# Minibinder mutations against a Streptomyces winged helix protein

The target is a winged helix DNA-binding protein from Streptomyces.

Target sequence: MPGGPTSPQLAVLALLAVEQPLDQQTIGERGGFDKSTCGYLIDRMDRAGLIHAAVDPANRRRKLVHLTPEGRSTLDETLPVTRQVEDTMTASLTQSERTELNRLLAKMLTLQGAGSAP

Starting binder sequence: MNDEYVRIMKMMVLAEFLEFLKENKDEDEEVLIAKAKEKLVNKLKNFPGLEDYEDYEENAEEVVRILLKAVKRQ

Here is the predicted structure of the unmutated complex.
């Protein structure tokens, strides 16, 4: 495995690149992480400097998460590699099967649509 | 729309579910498909906009069936 962020860490970075700050509960919901997994991810990424997590001064039960410049840079450096990884994972499928897979996944994943919902 | 987000989420789903199917490839195929479909539906259940998506479970099953083909051909 390359020395980059894990897939779950990339998902958190990508969520924040679309909209920040996000609270920890929202990150878990949009990333499909259970509460304990999400907490662990946020803590590790905060310690690594990829995000910054701080208690919301208006609501002490919320933790707000921001993308750091290092986190943004990490995301930008990793994005070109993800296409190659996808191609490798689906290399045994025919082109017709890949087209259908991509259509279905895009449809299912686009519904959480970032920043363009009416 | 942010295409970066969709691409990352797609990669995460592919990696997770190909690994799950590969680790369990000796199970009966229809049982494995049902388990993976439930796993995928549960992973995405809180995504906004799902109220307008009538074919969600059917499409999730088709995703899983395609991924199982990829696993079986390796």
């Amino acid at each position: 495995m390359p020395g980059g962020p894990t897939s779950p860490q990339l998902a958190v970075l990508a969520l924040l690149a679309v909209e920040q700050p996000l609270d920890q509960q929202t990150i878990g919901e949009r990333g499909g992480f259970d509460k304990s997994t999400c907490g662990y991810l946020i803590d590790r990424m905060d310690r690594a400097g990829l995000i910054h997590a701080a208690v919301d001064p208006a609501n002490r039960r919320r933790k707000l998460v921001h993308l750091t410049p290092e986190g943004r840079s990490t995301l930008d450096e990793t994005l070109p590699v993800t296409r190659q990884v996808e191609d490798t994972m689906t290399a045994s499928l025919t082109q017709s099967e890949r087209t259908e897979l991509n259509r279905l996944l895009a449809k299912m994943l686009t519904l959480q649509g970032a920043g363009s919902a009416p | 729309m942010n295409d970066e987000y969709v691409r990352i989420m797609k990669m995460m789903v592919l990696a997770e579910f190909l690994e799950f199917l590969k680790e369990n490839k000796d199970e009966d195929e229809e049982v494995l498909i049902a388990k993976a479909k439930e796993k995928l539906v549960n992973k995405l259940k809180n995504f906004p906009g799902l109220e307008d998506y009538e074919d969600y479970e059917e499409n999730a099953e088709e995703v899983v069936r395609i991924l199982l083909k990829a696993v079986k051909r390796q």

All structures and binding outcomes here are computed predictions, not measurements.

## 1. K43R/P48E

What does K43R/P48E, in the binder's second helix and the following loop, do to predicted affinity?

It stays about level, and the starting design remains the baseline. Arginine, like the lysine before it, only grazes target G31. P48 rests against target Q112, whereas glutamate finds no lasting partner, suggesting that this loop contact is dispensable.

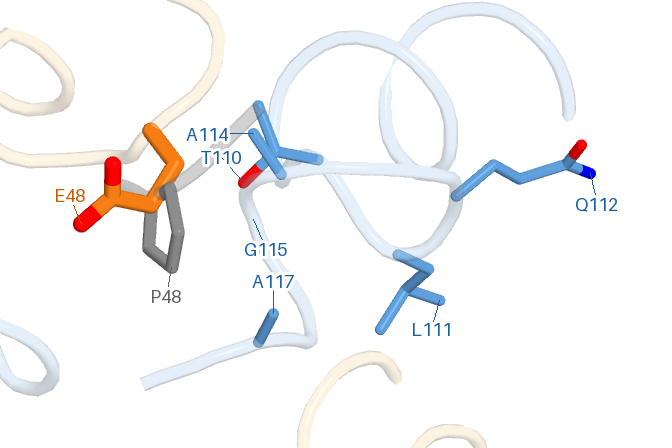
P48E near target L111 and Q112, with the old side chain in gray, the new one in orange and target residues in blue. Dashes in these pictures mark polar contacts in a single prediction; the text follows the consensus of the predictions, so the two can differ.

## 2. K10L/F47Q

How does K10L/F47Q fare, altering helix 1 and the loop after helix 2?

The candidate ranks worse and is dropped. Leucine lies against target L105 and L109 but cannot reproduce K10's salt bridge to E86 or hydrogen bond to N102. Glutamine gives up F47's packing against target R30 and L109, and the binder shifts. The lost polar bonds are a plausible cause, though either mutation could contribute.

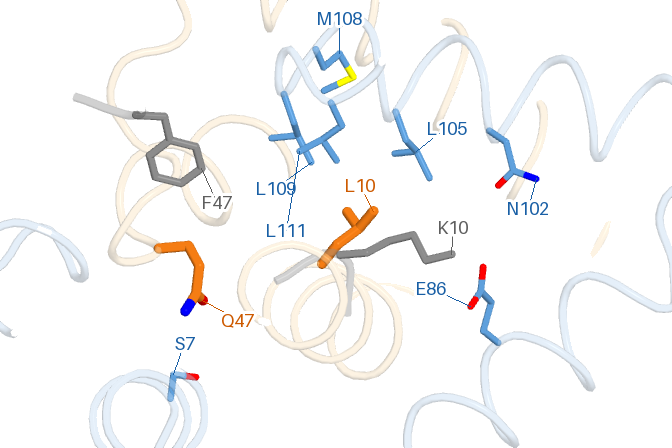
K10L/F47Q with target E86, N102, L105 and L109.

## 3. R7S/V13I

Does R7S/V13I, within helix 1, move the ranking?

Hardly, so the baseline stands. Serine removes a positive charge close to target R83, and isoleucine reaches target L105 and L109. Both look favorable, but losses elsewhere may offset them, including binder Y5's hydrogen bond to the backbone of target R30.

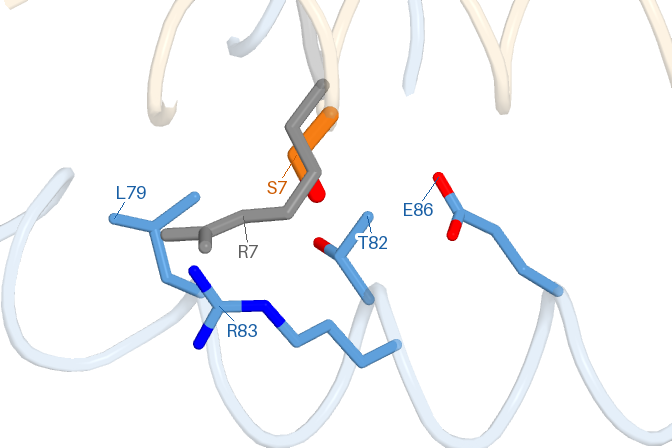
R7S beside target L79, T82, R83 and E86.

## 4. E4K/V63S

What follows from E4K/V63S, which reverses a charge in helix 1 and makes a helix 3 position polar?

The pair is predicted to be harmless, but is not adopted. K4 forms a salt bridge with target D76 while sitting near R72, exchanging one like-charge neighbor for another. Serine loosens V63's hydrophobic contact with target L101, L104 and L105, at no evident net cost.

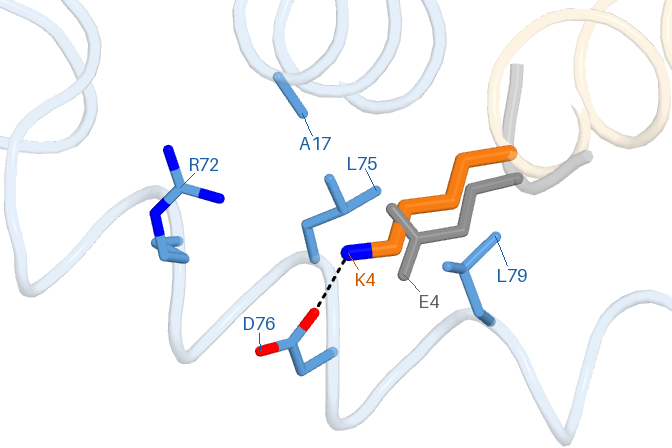
E4K near target R72, D76 and L79.

## 5. L67V/A70Y

How does L67V/A70Y rank, with one smaller and one larger side chain in helix 3?

Predicted affinity falls sharply, and the candidate is discarded. In the baseline, L67 meets target L101, and A70 nestles against target L93 while its backbone bonds to S92. The mutant cannot be placed reliably on the target, so there are no new contacts to explain the loss.

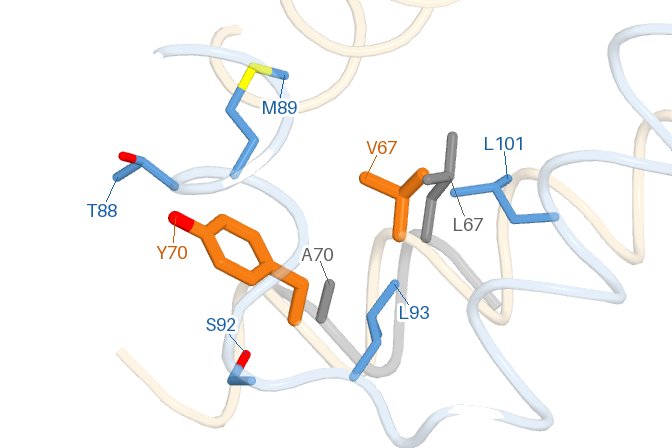
L67V/A70Y with target M89, S92, L93 and L101.

## 6. Y56L

Does removing an aromatic ring from helix 3 with Y56L matter?

The ranking is essentially unchanged, and tyrosine stays. Leucine presses against target M108 just as tyrosine does, although binder L40 loses its contact there. An aliphatic side chain apparently serves this flexible, nonpolar partner about as well.

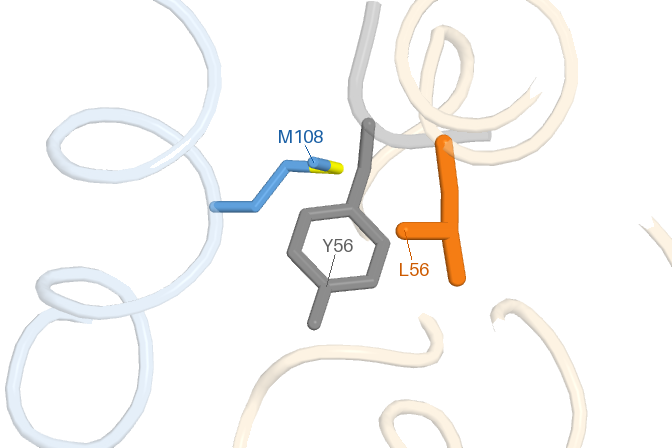
Y56L next to target M108.

## 7. N2W/A70Q

What comes of enlarging side chains near both ends of the binder with N2W/A70Q?

Predicted affinity holds steady, as does the baseline. Tryptophan keeps the contact with target V18 and adds T110 and G113. Glutamine spreads over the target around L93, hydrogen bonding to the backbones of M89, A91 and S92. Extra contacts need not pay, perhaps because the new bonds merely replace bonds to water.

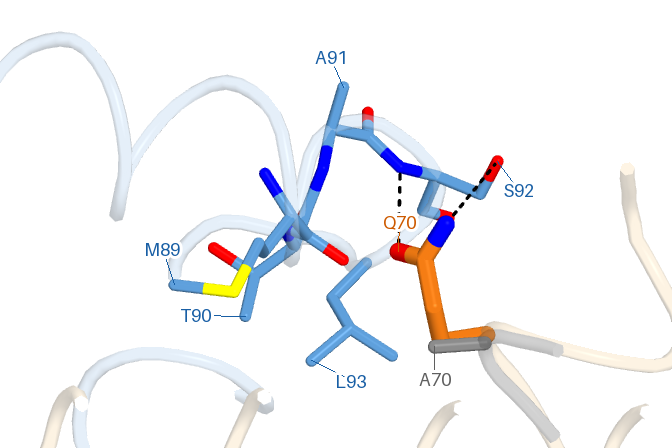
A70Q alongside target M89 through L93.

## 8. M1S/F47N

How does M1S/F47N fare, making the binder's first residue and a loop position polar?

It brings a predicted gain and becomes the baseline. N47 trades phenylalanine's packing against target R30 and L109 for a hydrogen bond to the M108 backbone. Residue 1 moves from the fringe of target G113 and A114 toward A17 and V18, and binder V6 settles against target A106 and L109. Helix 1 may be better seated, but neither mutation can take sole credit.

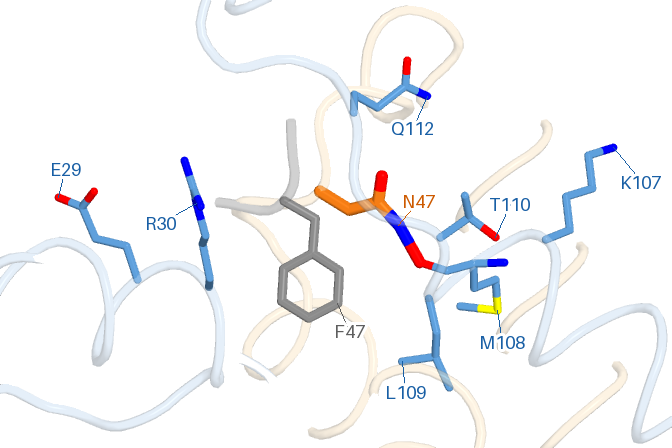
F47N among target R30, M108 and L109.

## 9. L14V/K69I

What is the effect of L14V/K69I, which puts beta-branched residues into helices 1 and 3?

It is predicted to be neutral and is not kept. Valine retains L14's contact with target M89 but loses E86, T90 and L105. I69 exchanges a salt bridge to target E97 for contact with L93, and binder A15 now meets target M89. The added hydrophobic packing may balance the losses.

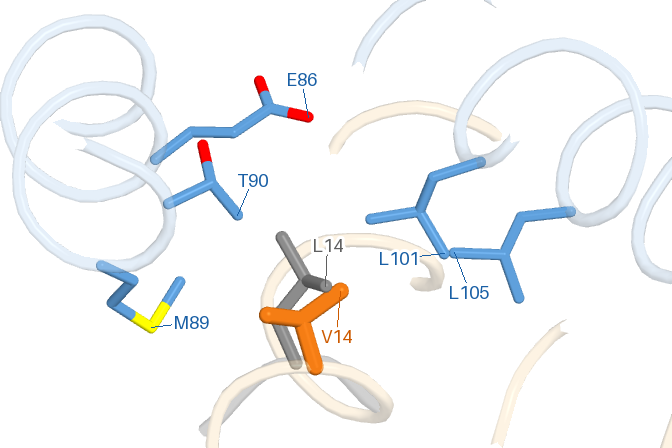
L14V with target E86, M89, T90 and L105.

## 10. Y56L

How does Y56L behave on a baseline carrying M1S/F47N?

Again there is no clear predicted change, so Y56 remains. Either side chain contacts target M108, and with leucine present, binder L50 joins in. This supports the inference that nonpolar contact here does not require a ring.

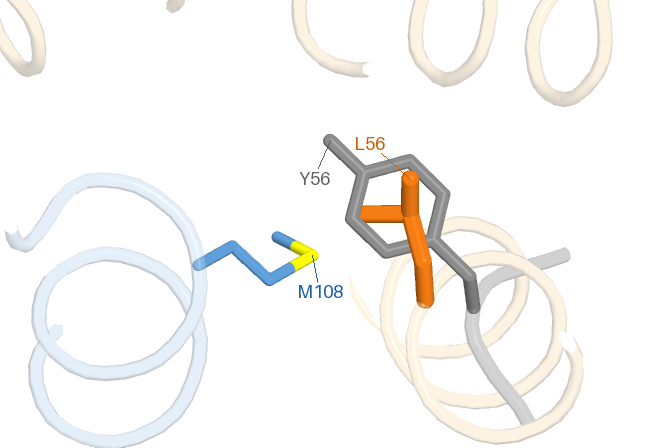
Y56L and target M108.

## 11. S1T/A60K

Where does S1T/A60K, at the N terminus and in helix 3, rank?

It ranks worse, and the baseline is retained. Threonine, like serine, only brushes target A17 and V18, and position 60 stays at the margin of target M108. Binder L40 and N59 lose their hold on M108, while binder V63 gains it and leaves target L101. This rearrangement may be costly, but the mutated residues' own contacts explain little.

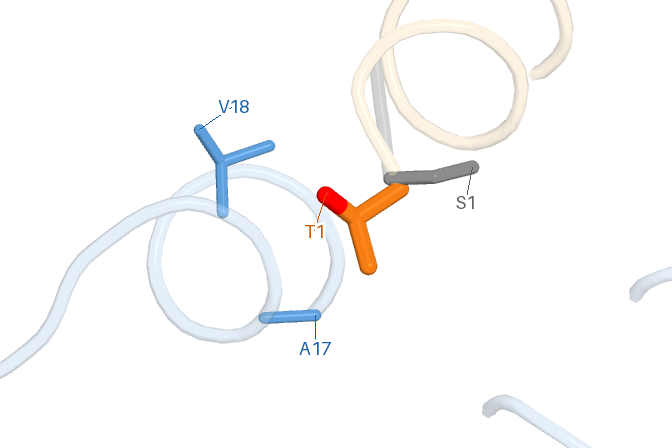
S1T beside target A17 and V18.

## 12. M9V/V63M

What happens when helices 1 and 3 swap residue types in M9V/V63M?

Predicted affinity falls, so the swap is set aside. V9 keeps target L109 but no longer reaches G31, while M63 meets the same target leucines as valine. Binder I8, M11 and M12 lose contact with target A14, V85 and A11, respectively. Either mutation might be unsettling helix 1.

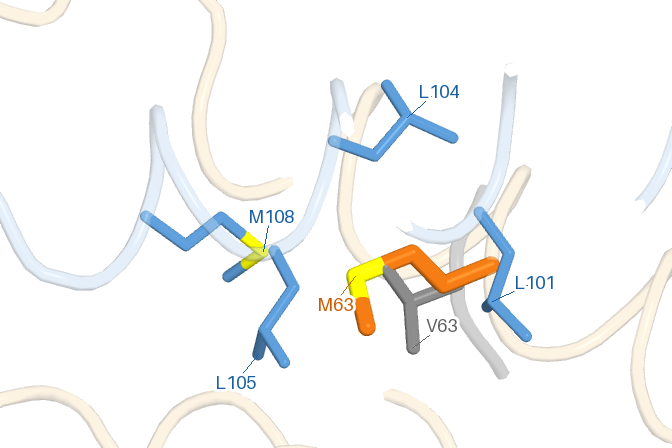
V63M among target L101, L104, L105 and M108.

## 13. N2Q/M11T

How does N2Q/M11T do, lengthening one helix 1 side chain and shortening another?

Predicted affinity rises, and both mutations enter the baseline. N2 only skims the target, whereas the longer Q2 lies against target V18 and L111 and hydrogen bonds to the L111 backbone. T11 keeps methionine's contact with target T82 but gives up V85. Glutamine's reach is an appealing explanation, although threonine's share cannot be separated.

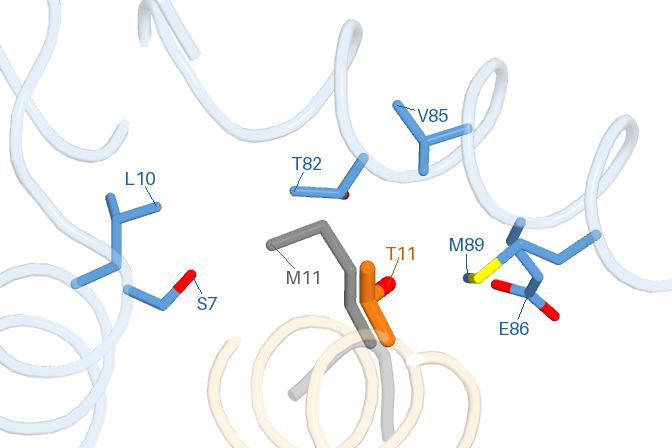
M11T near target T82, V85 and E86.

## 14. Y53K/A70I

Does Y53K/A70I, toward opposite ends of helix 3, alter the prediction?

The candidate ranks about the same and is passed over. K53 loses tyrosine's contact with target M108, but stays against K107 and bonds to its backbone. I70 keeps target L93 and adds T90, while the backbone bond to S92 disappears. These exchanges seem to even out.

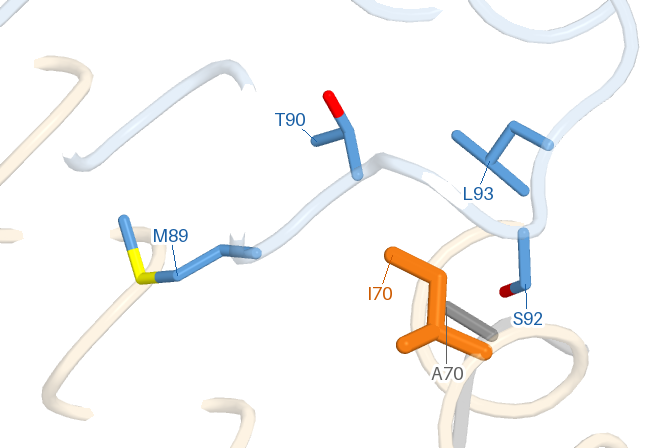
A70I with target T90, S92 and L93.

## 15. Y5E/G49K

What results from adding charges to helix 1 and a loop with Y5E/G49K?

The result is a predicted loss, leaving the baseline in place. Y5 spans target A14, L15, V18 and L111, while glutamate holds only L15 and V18. K49 picks up target L111, but binder Q2 loses it, and S1's backbone bond to target A17 breaks. A carboxylate probably suits this nonpolar patch poorly, though replacing the flexible glycine may also matter.

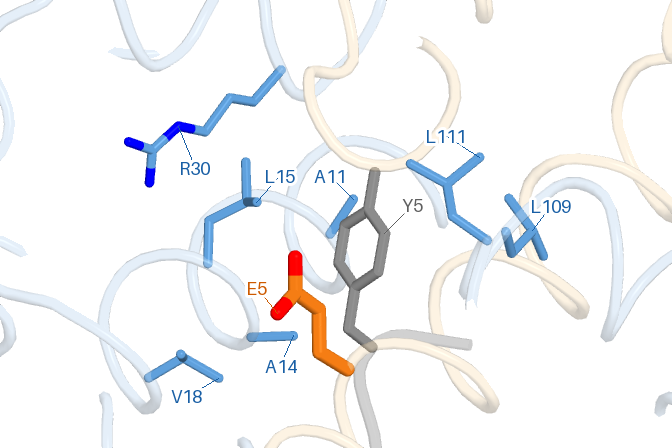
Y5E facing target A14, L15, V18 and L111.

## 16. S1M/Q74L

How does the binder fare with both termini made hydrophobic by S1M/Q74L?

It ranks far worse, and neither mutation is kept. M1 touches target A17 and V18 but lacks serine's backbone hydrogen bond to A17. L74 forfeits glutamine's bond to the backbone of target M89. Binder Q2 also comes away from target V18 and L111, suggesting that the new packing cannot repay the lost anchoring at the ends.

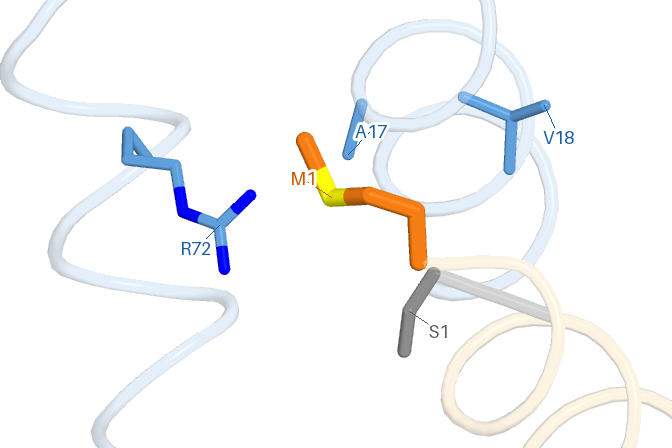
S1M near target A17, V18 and R72.

## 17. M12K/N46G

What does M12K/N46G do, adding a charge to helix 1 and removing a loop side chain?

It is predicted to be harmless, without displacing the baseline. Lysine replaces methionine's packing against target S7 and A11 with a hydrogen bond to S7, which may compensate. Glycine drops N46's contact with target E29, apparently a minor one.

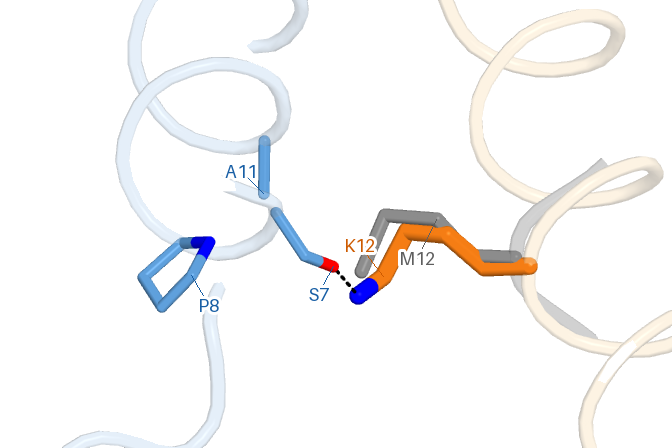
M12K beside target S7, P8 and A11.

## 18. E4I/I66L

Which way, if any, does E4I/I66L in helices 1 and 3 move predicted affinity?

It falls, and the candidate is rejected. I4 lies against target L75 and L79 and avoids the like charge of D76, but sacrifices E4's salt bridge to R72. L66 keeps target E100 and L101 while trading nonpolar L93 for charged E97. Binder S1 and N47 also lose their bonds to the target backbone, so several causes are possible.

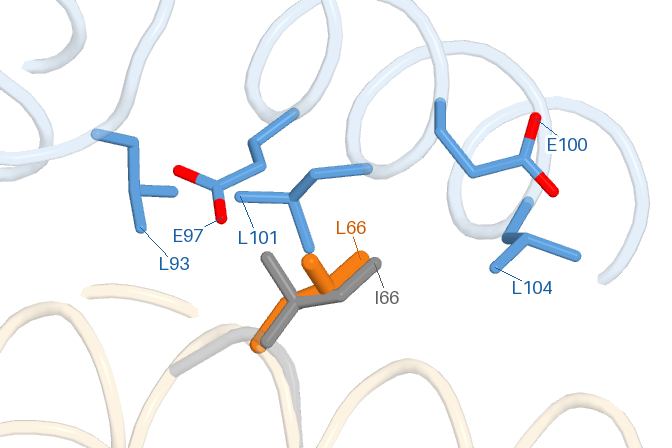
I66L among target L93, E97, E100 and L101.

## 19. M12I

What is the effect of M12I alone in helix 1?

It is predicted to be helpful and becomes the baseline. Isoleucine meets target S7 and A11 as methionine does, and binder M9 now reaches A11 too. The contacts change too little to explain the gain fully. A compact, less flexible side chain may fit these small residues better than the long chain of methionine or lysine.

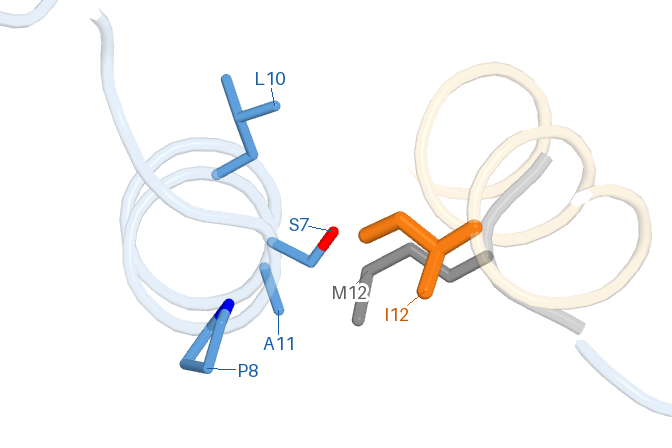
M12I with target S7, P8, L10 and A11.

## The best design and what the predictions favor

The best design carries M1S/N2Q/M11T/M12I/F47N. It ranks far better than the start, and its interface is modelled with confidence.

Final binder sequence: SQDEYVRIMKTIVLAEFLEFLKENKDEDEEVLIAKAKEKLVNKLKNNPGLEDYEDYEENAEEVVRILLKAVKRQ

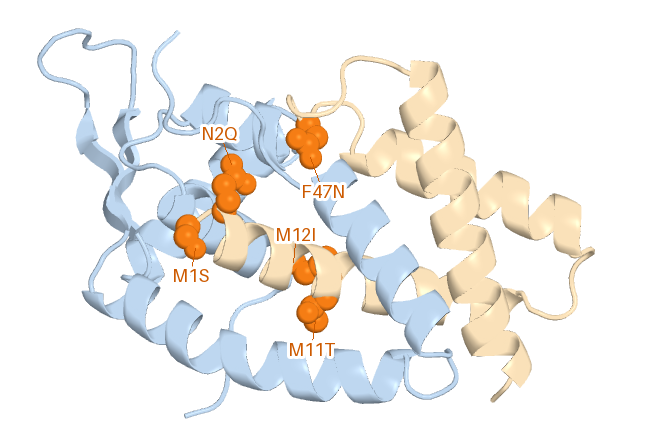
The final complex, with the target in pale blue, the binder in pale orange and side chains that differ from the start as orange spheres.

The predictions favor a broad hydrophobic face. In binder helix 1, aromatic Y5 and aliphatic I8 cover the patch around target A14, compact I12 meets target S7 and A11, and V6 and M9 meet target L109. Binder L40, L44 and Y56 surround target M108, while V63, I66 and L67 gather around target L101.

Around that face, they favor well-placed polar residues: small S1 and the amides Q2 and N47, bonded to the target backbone at A17, L111 and M108, respectively. Binder K10 and T11 engage target E86, and E4 pairs with target R72. These preferences rest on paired mutations, and only M12I has an isolated predicted benefit.

Binder positions 14, 56 and 69 tolerate the aliphatic replacements tried, and position 70 accepts glutamine or isoleucine. The predictions argue most strongly against L67V/A70Y and against making both termini hydrophobic. They also disfavor the candidates that put a charge at position 5 or 60, remove one from position 4 or 10, or combine a shorter residue 9 with a longer residue 63.